The target was NFATC1 (nuclear factor of activated T-cells, cytoplasmic 1) from Bos taurus.

Target sequence: PSLPALDWQLPSHSGPYELRIEVQPKSHHRAHYETEGSRGAVKASAGGHPSVQLHGYVESEPLTLQLFIGTADDRLLRPHAFYQVHRITGKTVSTASHEAVVCSTKVLEIPLLPENNMRATIDCAGILKLRNSDIELRKGETDIGRKNTRVRLVFRVHIPQPNGRTLSLQVASNPIECSQRSA

Starting antibody Fv, each chain numbered sequentially: VH: QVQLQESGPGLVKPSETLSLTCTVSGGSISSYYVHWVRQAPGKGLEWLGVIYWSGDTDYNTPFTSRLTISVDTSKNQFSLKLSSVTAADTAVYYCARGGYRSDWSGYFDYWGQGTLVTVSS VL: EIVLTQSPDFQSVTPKEKVTITCRASQSIGSNIHWYQQKPDQSPKLLIKYASRSFSGIPSRFSGSGSGTDFTLTINSLEAEDAATYYCHQSYSLPWTFGQGTKLEIK

This is the structural model for those sequences.
């Protein structure tokens, strides 16, 4: 594949470009199981929603911001074994998005438009807790789901270069505690 | 060259379901974002919703409980179903191409010819 | 949702005149506005994308300008074939919306 695997460690800054989380998510977001109703989109501490911006990009072509749920407590950032991103729709959501699957991980794709200064409001992303049967496909048997409840929002952008190569950037949010209960 | 063509019954009874198809030629439909837009006689344009290449949808607020937009890749078609129709749903219905994969185009460069659907008993 | 208000609703114009149609958004939308022409009994046709970028094949007499909340479609030296209804359309925020339309008629 021409794009980096989701567990590759990528910088947030390279050359003129920087992918930055301008507004961080709240430190808590109660996730839901597939059999429950959605718990809504991840929110920011002061109200509103997280936002992400690509700085230094001066071209006229839109890009795609990728979002997936990553680990918070591991030494290396990788897709979380127990949680995946979930697309939120409805009247409270103004941001277009669609889901894709990359090597068993759900990825939310969100436009980064030059016409919006390469900035996206993340009002379309929820967090889904996987069932135990789904976790077996991801080699999650050594991770105890009840204790591994912290995640990060992981954002990526892939920038085509004139030489035909692709420059990839990644930034992860502050940790989010996803426990079913506030305990 | 991309072409879009709407088809379906021109007359639908109140309370029933309006069902339309949009057939795309000139490319695989897994490559396109397709929007549905309608226009009541003598009135302006109203955006109904979109289906992305992924199959995901977004709907305009008044229609969230009644509207389903779908894709059938085996038939190279997009579909619109609007349930519980009333006379207010009488309009010309258009499908329109909004984008191609990850280009995220915000504009509609190709439109179907439109098909009039009248809701009448 | 974002409301787009066009002005005027209707204008009777003379050929060769410069015509200006405005579209005001209820909040800032950057340059995420697009203009369409719709002739009677026809589908809309894209003229201008992203406020000022002419779509392929569109006559040079059509131009667009603006950013933020105030946008303008200009027809320099109107031709008889330009009699139509013109719509602005925003793609900044779901749900996407259109202006109410501006009908141009030739005197």
């Amino acid at each position: 594949p021409s794009l980096p695997a989701l567990d590759w460690q990528l910088p947030s800054h390279s050359g003129p470009y920087e992918l930055r989380i301008e507004v961080q998510p709240k430190s808590h977001h109660r996730a839901h199981y597939e059999t429950e109703g959605s718990r809504g989109a991840v929110k920011a501490s002061a109200g509103g929603h997280p936002s992400v911006q690509l700085h230094g990009y001066v071209e006229s072509e839109p890009l795609t911001l990728q979002l997936f749920i990553g680990t918070a407590d591991d030494r290396l950032l990788r897709p979380h074994a127990f949680y995946q991103v979930h697309r939120i729709t409805g009247k409270t959501v103004s941001t277009a998005s669609h889901e894709a699957v990359v090597c068993s991980t759900k990825v939310l794709e969100i436009p980064l438009l030059p016409e919006n200064n390469m900035r996206a409001t993340i009002d379309c992303a929820g967090i889904l807790k996987l069932r135990n049967s789904d976790i077996e496909l991801r080699k999650g048997e050594t991770d105890i789901g009840r204790k591994n409840t912290r995640v990060r929002l992981v954002f990526r952008v892939h920038i085509p270069q004139p030489n035909g190569r692709t420059l990839s950037l990644q930034v992860a949010s502050n940790p989010i505690e996803c426990s079913q209960r506030s305990a | 060259q991309v072409q879009l063509q709407e088809s379906g019954p021109g007359l639908v009874k109140p309370s029933e379901t309006l069902s339309l198809t949009c057939t795309v030629s000139g490319g695989s439909i897994s490559s396109y974002y397709v929007h549905w837009v309608r226009q009541a006689p003598g009135k302006g344009l109203e955006w109904l919703g979109v289906i992305y290449w992924s199959g995901d949808t977004d709907y305009n607020t008044p229609f969230t409980s009644r509207l389903t937009i779908s894709v059938d890749t085996s038939k190279n078609q997009f579909s619109l179903k609007l349930s519980s129709v009333t006379a207010a749903d009488t309009a010309v219905y258009y499908c329109a191409r909004g984008g191609y994969r990850s280009d995220w185009s915000g504009y509609f460069d190709y439109w179907g010819q439109g098909t009039l659907v009248t809701v009448s008993s | 949702e974002i409301v787009l208000t066009q002005s005027p609703d209707f204008q009777s114009v003379t050929p060769k005149e410069k015509v200006t149609i405005t579209c005001r958004a209820s909040q800032s939308i950057g340059s995420n506005i697009h203009w369409y022409q719709q002739k009677p009994d026809q589908s809309p046709k894209l003229l201008i994308k992203y406020a000022s970028r002419s779509f392929s094949g569109i006559p040079s007499r059509f131009s667009g300008s603006g950013s933020g909340t105030d946008f303008t479609l200009t027809i320099n030296s109107l031709e008889a074939e330009d009699a139509a209804t013109y719509y602005c359309h925003q793609s900044y925020s779901l749900p996407w919306t259109f202006g109410q339309g501006t009908k141009l008629e030739i005197k």

Every structure described here, and every gain, loss or lack of change, was a computed prediction and not a measurement.

## Round 1

VH G27F/I29L and VL R53K left computed binding about the same as in the starting design, which remained the parent. The CDR-H1 positions had no stable contact with the target before or after the edits. In CDR-L2, VL R53 had formed a salt bridge with target E115, and lysine preserved it, suggesting that either positive side chain could serve this carboxylate.

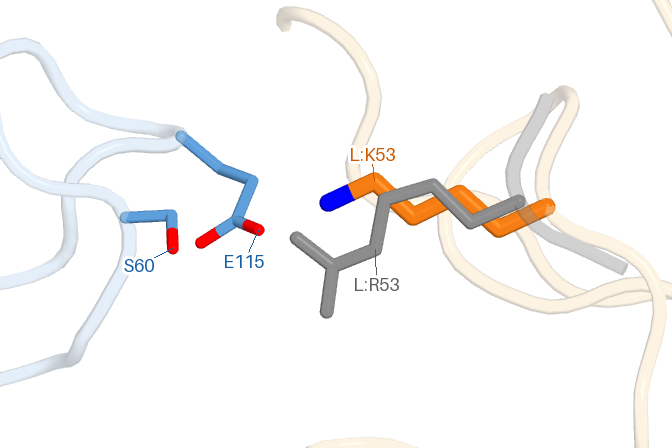
VL R53K is shown with target S60 and E115, the old side chain in gray, the new one in orange and target residues in blue. Each close-up shows one of several predicted models, with close polar atoms joined by dashes; a bond that most other predictions lack is treated as absent in the text.

## Round 2

With VH G27F/G98A and VL W96Y, the design ranked far lower, and the parent was kept. None of the original residues had engaged the target steadily, and the variant could not be placed reliably, so contacts did not explain the drop. VH G27F had been tolerated in round 1, which cast more suspicion on the CDR-H3 and CDR-L3 edits, perhaps through an effect on loop shape.

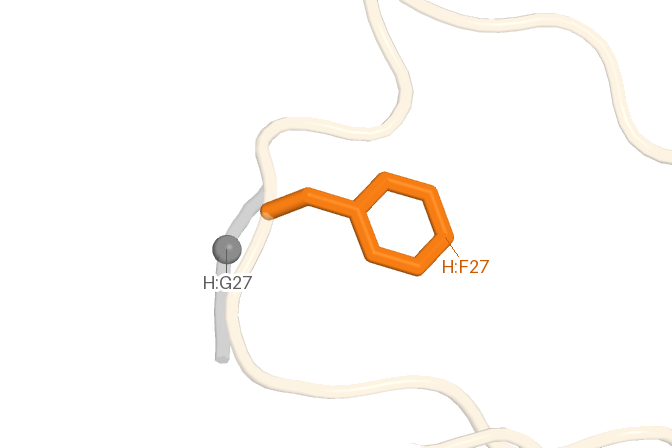
VH G27F is shown with the parent overlaid on the new pose and no target residue near enough to draw.

## Round 3

The predicted effect of VH Y33S/D103M/W104F with VL Y50K was strongly negative, and the edits were dropped. In the parent, VH Y33 hydrogen-bonded to target H98, while VH W104 hydrogen-bonded to target T64 and lay against H98, E109, I110 and P111. VH D103 only grazed target P62, and VL Y50 rested on target E115.

The variant gave no trustworthy complex. Serine has much less reach than tyrosine, and phenylalanine lacks both the breadth and the NH donor of tryptophan. Damage around target H98 was therefore a plausible cause, although no edit was tested separately.

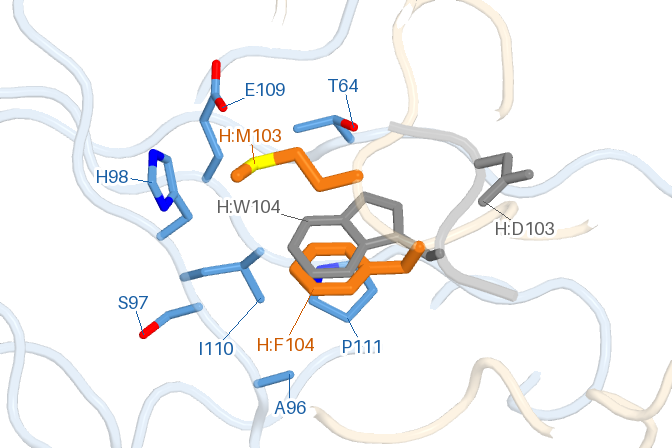
VH D103M/W104F is shown with target T64, A96, S97, H98, E109, I110 and P111.

## Round 4

VH T61E and VL G30R/R53K sent computed binding sharply down, so the parent stayed. Framework residue VH T61 had leaned on target K91, VL G30 had skimmed target E115, and VL R53 had paired with that same glutamate. The new charges looked complementary to those neighbours, yet no dependable binding mode emerged. Since VL R53K had been tolerated earlier, the other edits were the likelier causes.

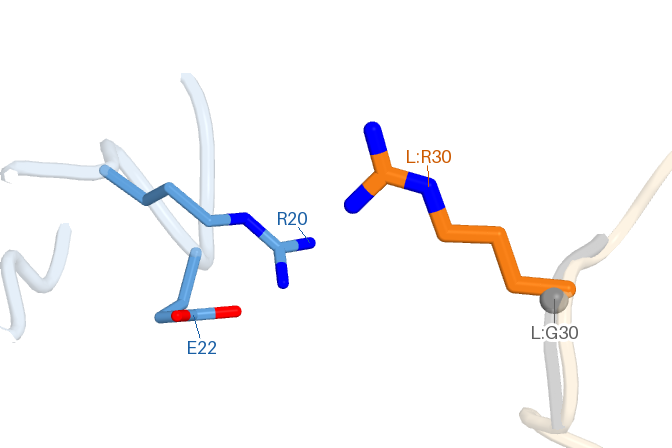
VL G30R is shown with target R20 and E22, with the parent overlaid on the new pose.

## Round 5

VH W53Y/S102Y/S105R with VL S91Y ranked higher and became the parent. VH W53 had both packed against and hydrogen-bonded to target H98. Tyrosine kept the packing but bonded to target E109, a good partner for a phenolic hydroxyl. VH Y102 brushed target T64 and E109, where serine had brushed only T64, and VH position 105 still had no stable contact. VL Y91 came just within reach of target L113.

Elsewhere, VL N32 gained packing against target E115 and VL W96 against target A96, while VL R53 lost its salt bridge. The new hydrogen bond and packing may have outweighed that loss, but the gain belonged to the whole set.

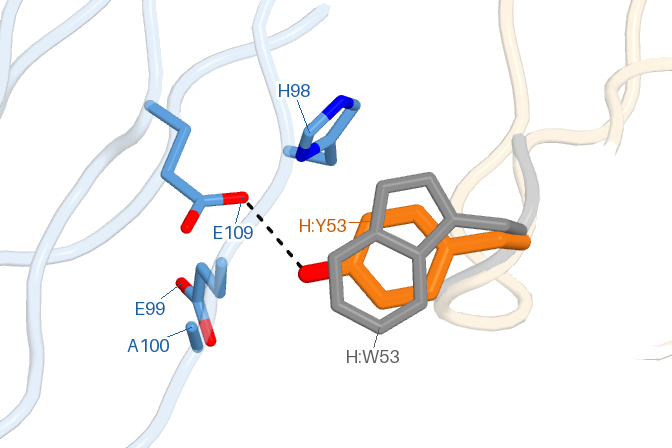
VH W53Y is shown with target H98, E99, A100 and E109.

## Round 6

For VH Y107A/Y110I with VL R53K, the predicted effect was large and negative, and none of the edits was kept. Neither VH tyrosine had held a steady target contact, and VL R53 now lay only at the fringe of target S60 and E115. The variant's placement was too uncertain to interpret. One possibility was that the aromatic rings had supported CDR-H3 or its fit against VL.

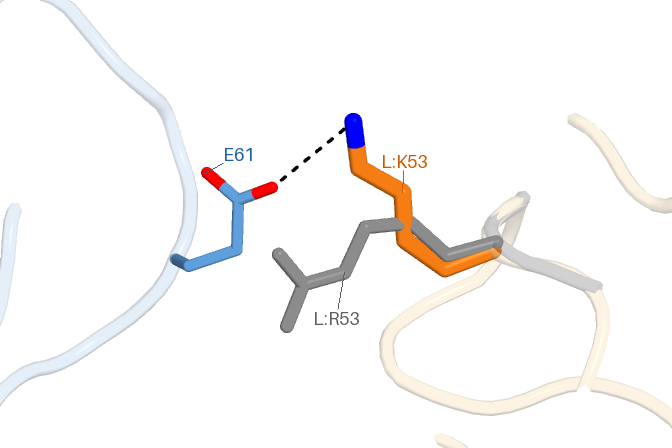
VL R53K is shown with target E61, with the parent overlaid on the new pose.

## Round 7

VL Y92E alone probably lowered computed binding, and the parent was retained. The tyrosine had packed against target N116, whereas glutamate hydrogen-bonded to it. VH Y102 settled onto target T64, but VL S93 lost its packing against target S94. If the decline was real, a polar bond competing with water may have been poor compensation for the ring's broad surface.

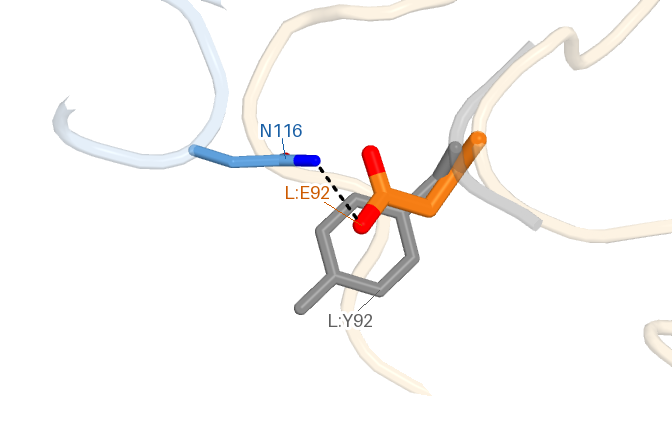
VL Y92E is shown with target N116.

## Round 8

After VH Y52T/D103L and VL G30R, computed binding went far down, leaving the parent in place. VH Y52 had been part of the packing around target H98, while VH D103 and VL G30 had made glancing contacts with target P62 and E115, respectively. No credible complex was available for comparison. Threonine may have been too small to cover the histidine, but VL G30R had also featured in the steep drop of round 4, so the cause stayed unresolved.

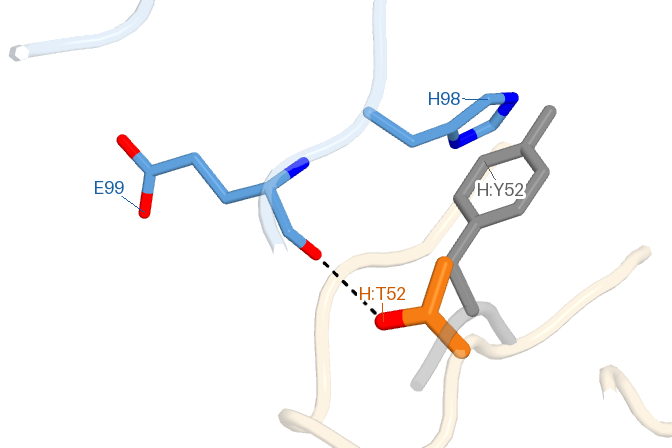
VH Y52T is shown with target H98 and E99, with the parent overlaid on the new pose.

## Round 9

VH Y102S/G106A with VL Y50A/R53K had a slightly positive predicted effect and was carried forward as the parent. VH position 102, a serine again, lightly touched target P62 and T64, and VH A106, like the glycine before it, had no stable contact. VL A50 kept only a trace of the tyrosine's contact with target E115, and VL K53 just reached target S60.

The gains appeared at unedited positions. VH W104 added packing against target A96, and VH R105 hydrogen-bonded to the backbone of target S60 and lay against P62. This suggested a better-seated CDR-H3, though no single edit could be credited.

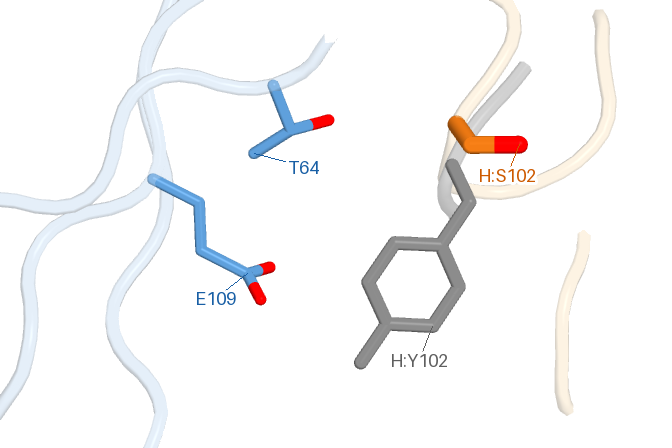
VH Y102S is shown with target T64 and E109.

## Round 10

VL A50K ranked about level with the parent and was not adopted. Lysine packed against target E115, which alanine had hardly reached, but no salt bridge appeared. Extra contact from this position seemed to be worth little, perhaps because restraining a flexible side chain offset the benefit.

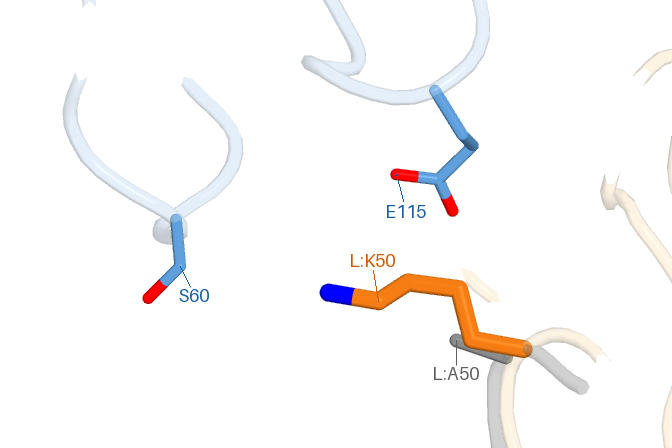
VL A50K is shown with target S60 and E115.

## Round 11

With VH G98A on its own, computed binding went down, and the parent kept its glycine. Neither residue contacted the target steadily, yet VH Y33 lost its packing against target H98. VH D56 also ceased to lie close to the like-charged target E99, which evidently did not compensate. The added methyl may have crowded the base of CDR-H3 or restricted its backbone, an effect that could also have contributed in round 2.

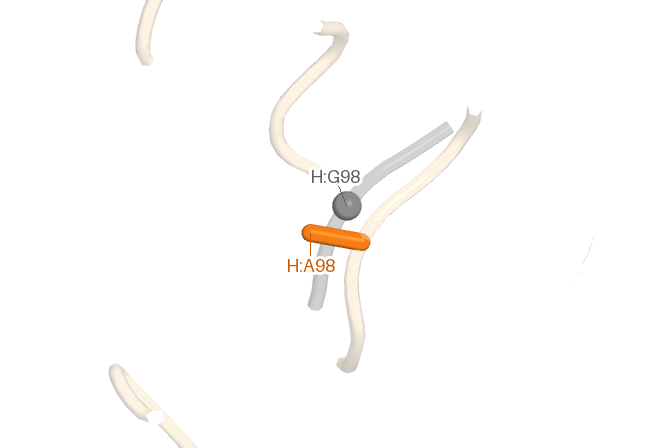
VH G98A is shown with no target residue near enough to draw.

## Round 12

The predicted effect of VH R101S with VL A50Y was probably negative, so the parent stood. VH R101 had marginally touched target H98, and serine made no stable contact. VL Y50 recovered its packing against target E115, with no evident benefit, much as with lysine in round 10. Removing a positive charge near an acidic surface may have been the cost, but the edits were not separated.

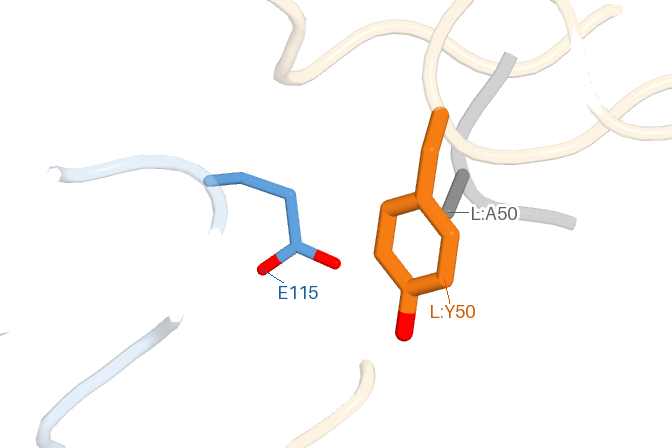
VL A50Y is shown with target E115.

## Round 13

VL G30Y raised computed binding, and this design became the parent. Glycine had skimmed target E115, and tyrosine lightly touched both E115 and N116. The close approach of VH D56 to target E99 also disappeared, but that had happened in round 11 without a gain. The improvement was attributable to this edit, although the sparse contacts explained it poorly. The ring may have covered a little more of the interface rim.

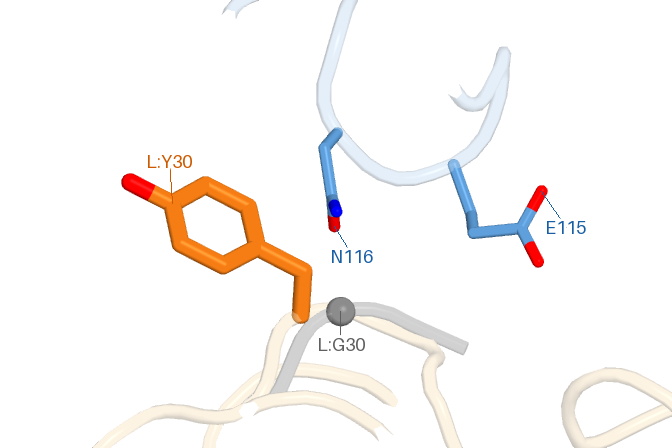
VL G30Y is shown with target E115 and N116.

## Round 14

VH V34W/V50I with VL S31T was predicted to be roughly neutral, and the parent was unchanged. Neither VH position engaged the target steadily before or after, and VL T31 grazed target E115 as serine had. Target H98 gained a hydrogen bond from VH S54 and lost its bond with VH Y33, while VL W96 lost its packing against target A96. These shifts may have largely cancelled.

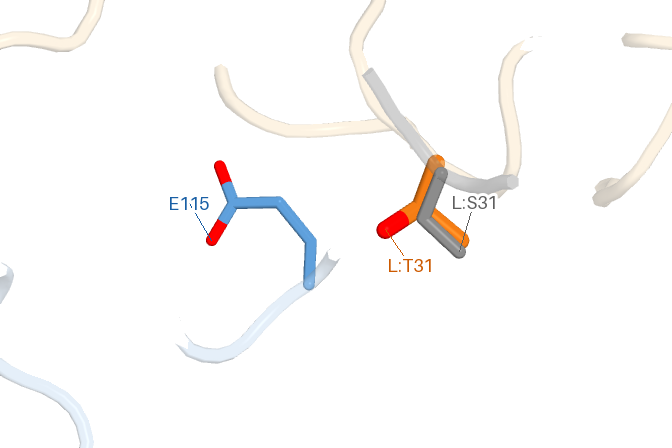
VL S31T is shown with target E115.

## Final design

The best design came from round 13 and ranked far higher than the start. It carried VH W53Y/S105R/G106A and VL G30Y/Y50A/R53K/S91Y.

Final sequence: VH: QVQLQESGPGLVKPSETLSLTCTVSGGSISSYYVHWVRQAPGKGLEWLGVIYYSGDTDYNTPFTSRLTISVDTSKNQFSLKLSSVTAADTAVYYCARGGYRSDWRAYFDYWGQGTLVTVSS VL: EIVLTQSPDFQSVTPKEKVTITCRASQSIYSNIHWYQQKPDQSPKLLIKAASKSFSGIPSRFSGSGSGTDFTLTINSLEAEDAATYYCHQYYSLPWTFGQGTKLEIK

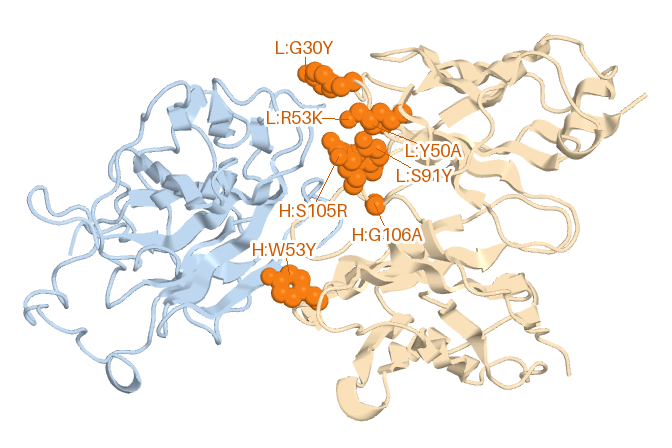
The whole final complex is shown with the target in pale blue, the binder in pale orange and side chains that differ from the start as orange spheres.

## What the predictions favored

The predictions favored an aromatic enclosure of target H98, built from VH Y33, Y52, Y53 and W104 and supported by VH S54 and D56. Rings with hydrogen-bonding groups suited this patch: VH Y33 bonded to target H98, VH Y53 to target E109 and VH W104 to target T64, with the indole also spanning target A96 to H98 and E109 to P111.

Around this core, the final model paired opposite charges: VH D58 with target R87, VH R101 with target E109 and VH R105 with target E115. VL supplied mostly uncharged surface. VL Y91 lay against target L113 and hydrogen-bonded to E115, VL N32 and Y92 held target N116, and VL L94 and W96 covered target A96, with VL L94 also bonding backbone to backbone with target S94. Tyrosine was favored over glycine at VL 30, whereas a large side chain at VL 50 and a salt bridge from VL 53 appeared dispensable.

Single edits argued against alanine in place of VH G98 and, less firmly, against glutamate at VL 92. Sets that shrank VH Y33, Y52 or W104, removed the rings of VH Y107 and Y110, or put arginine at VL 30 ranked far lower, and the predictions favored avoiding them even though individual blame remained uncertain.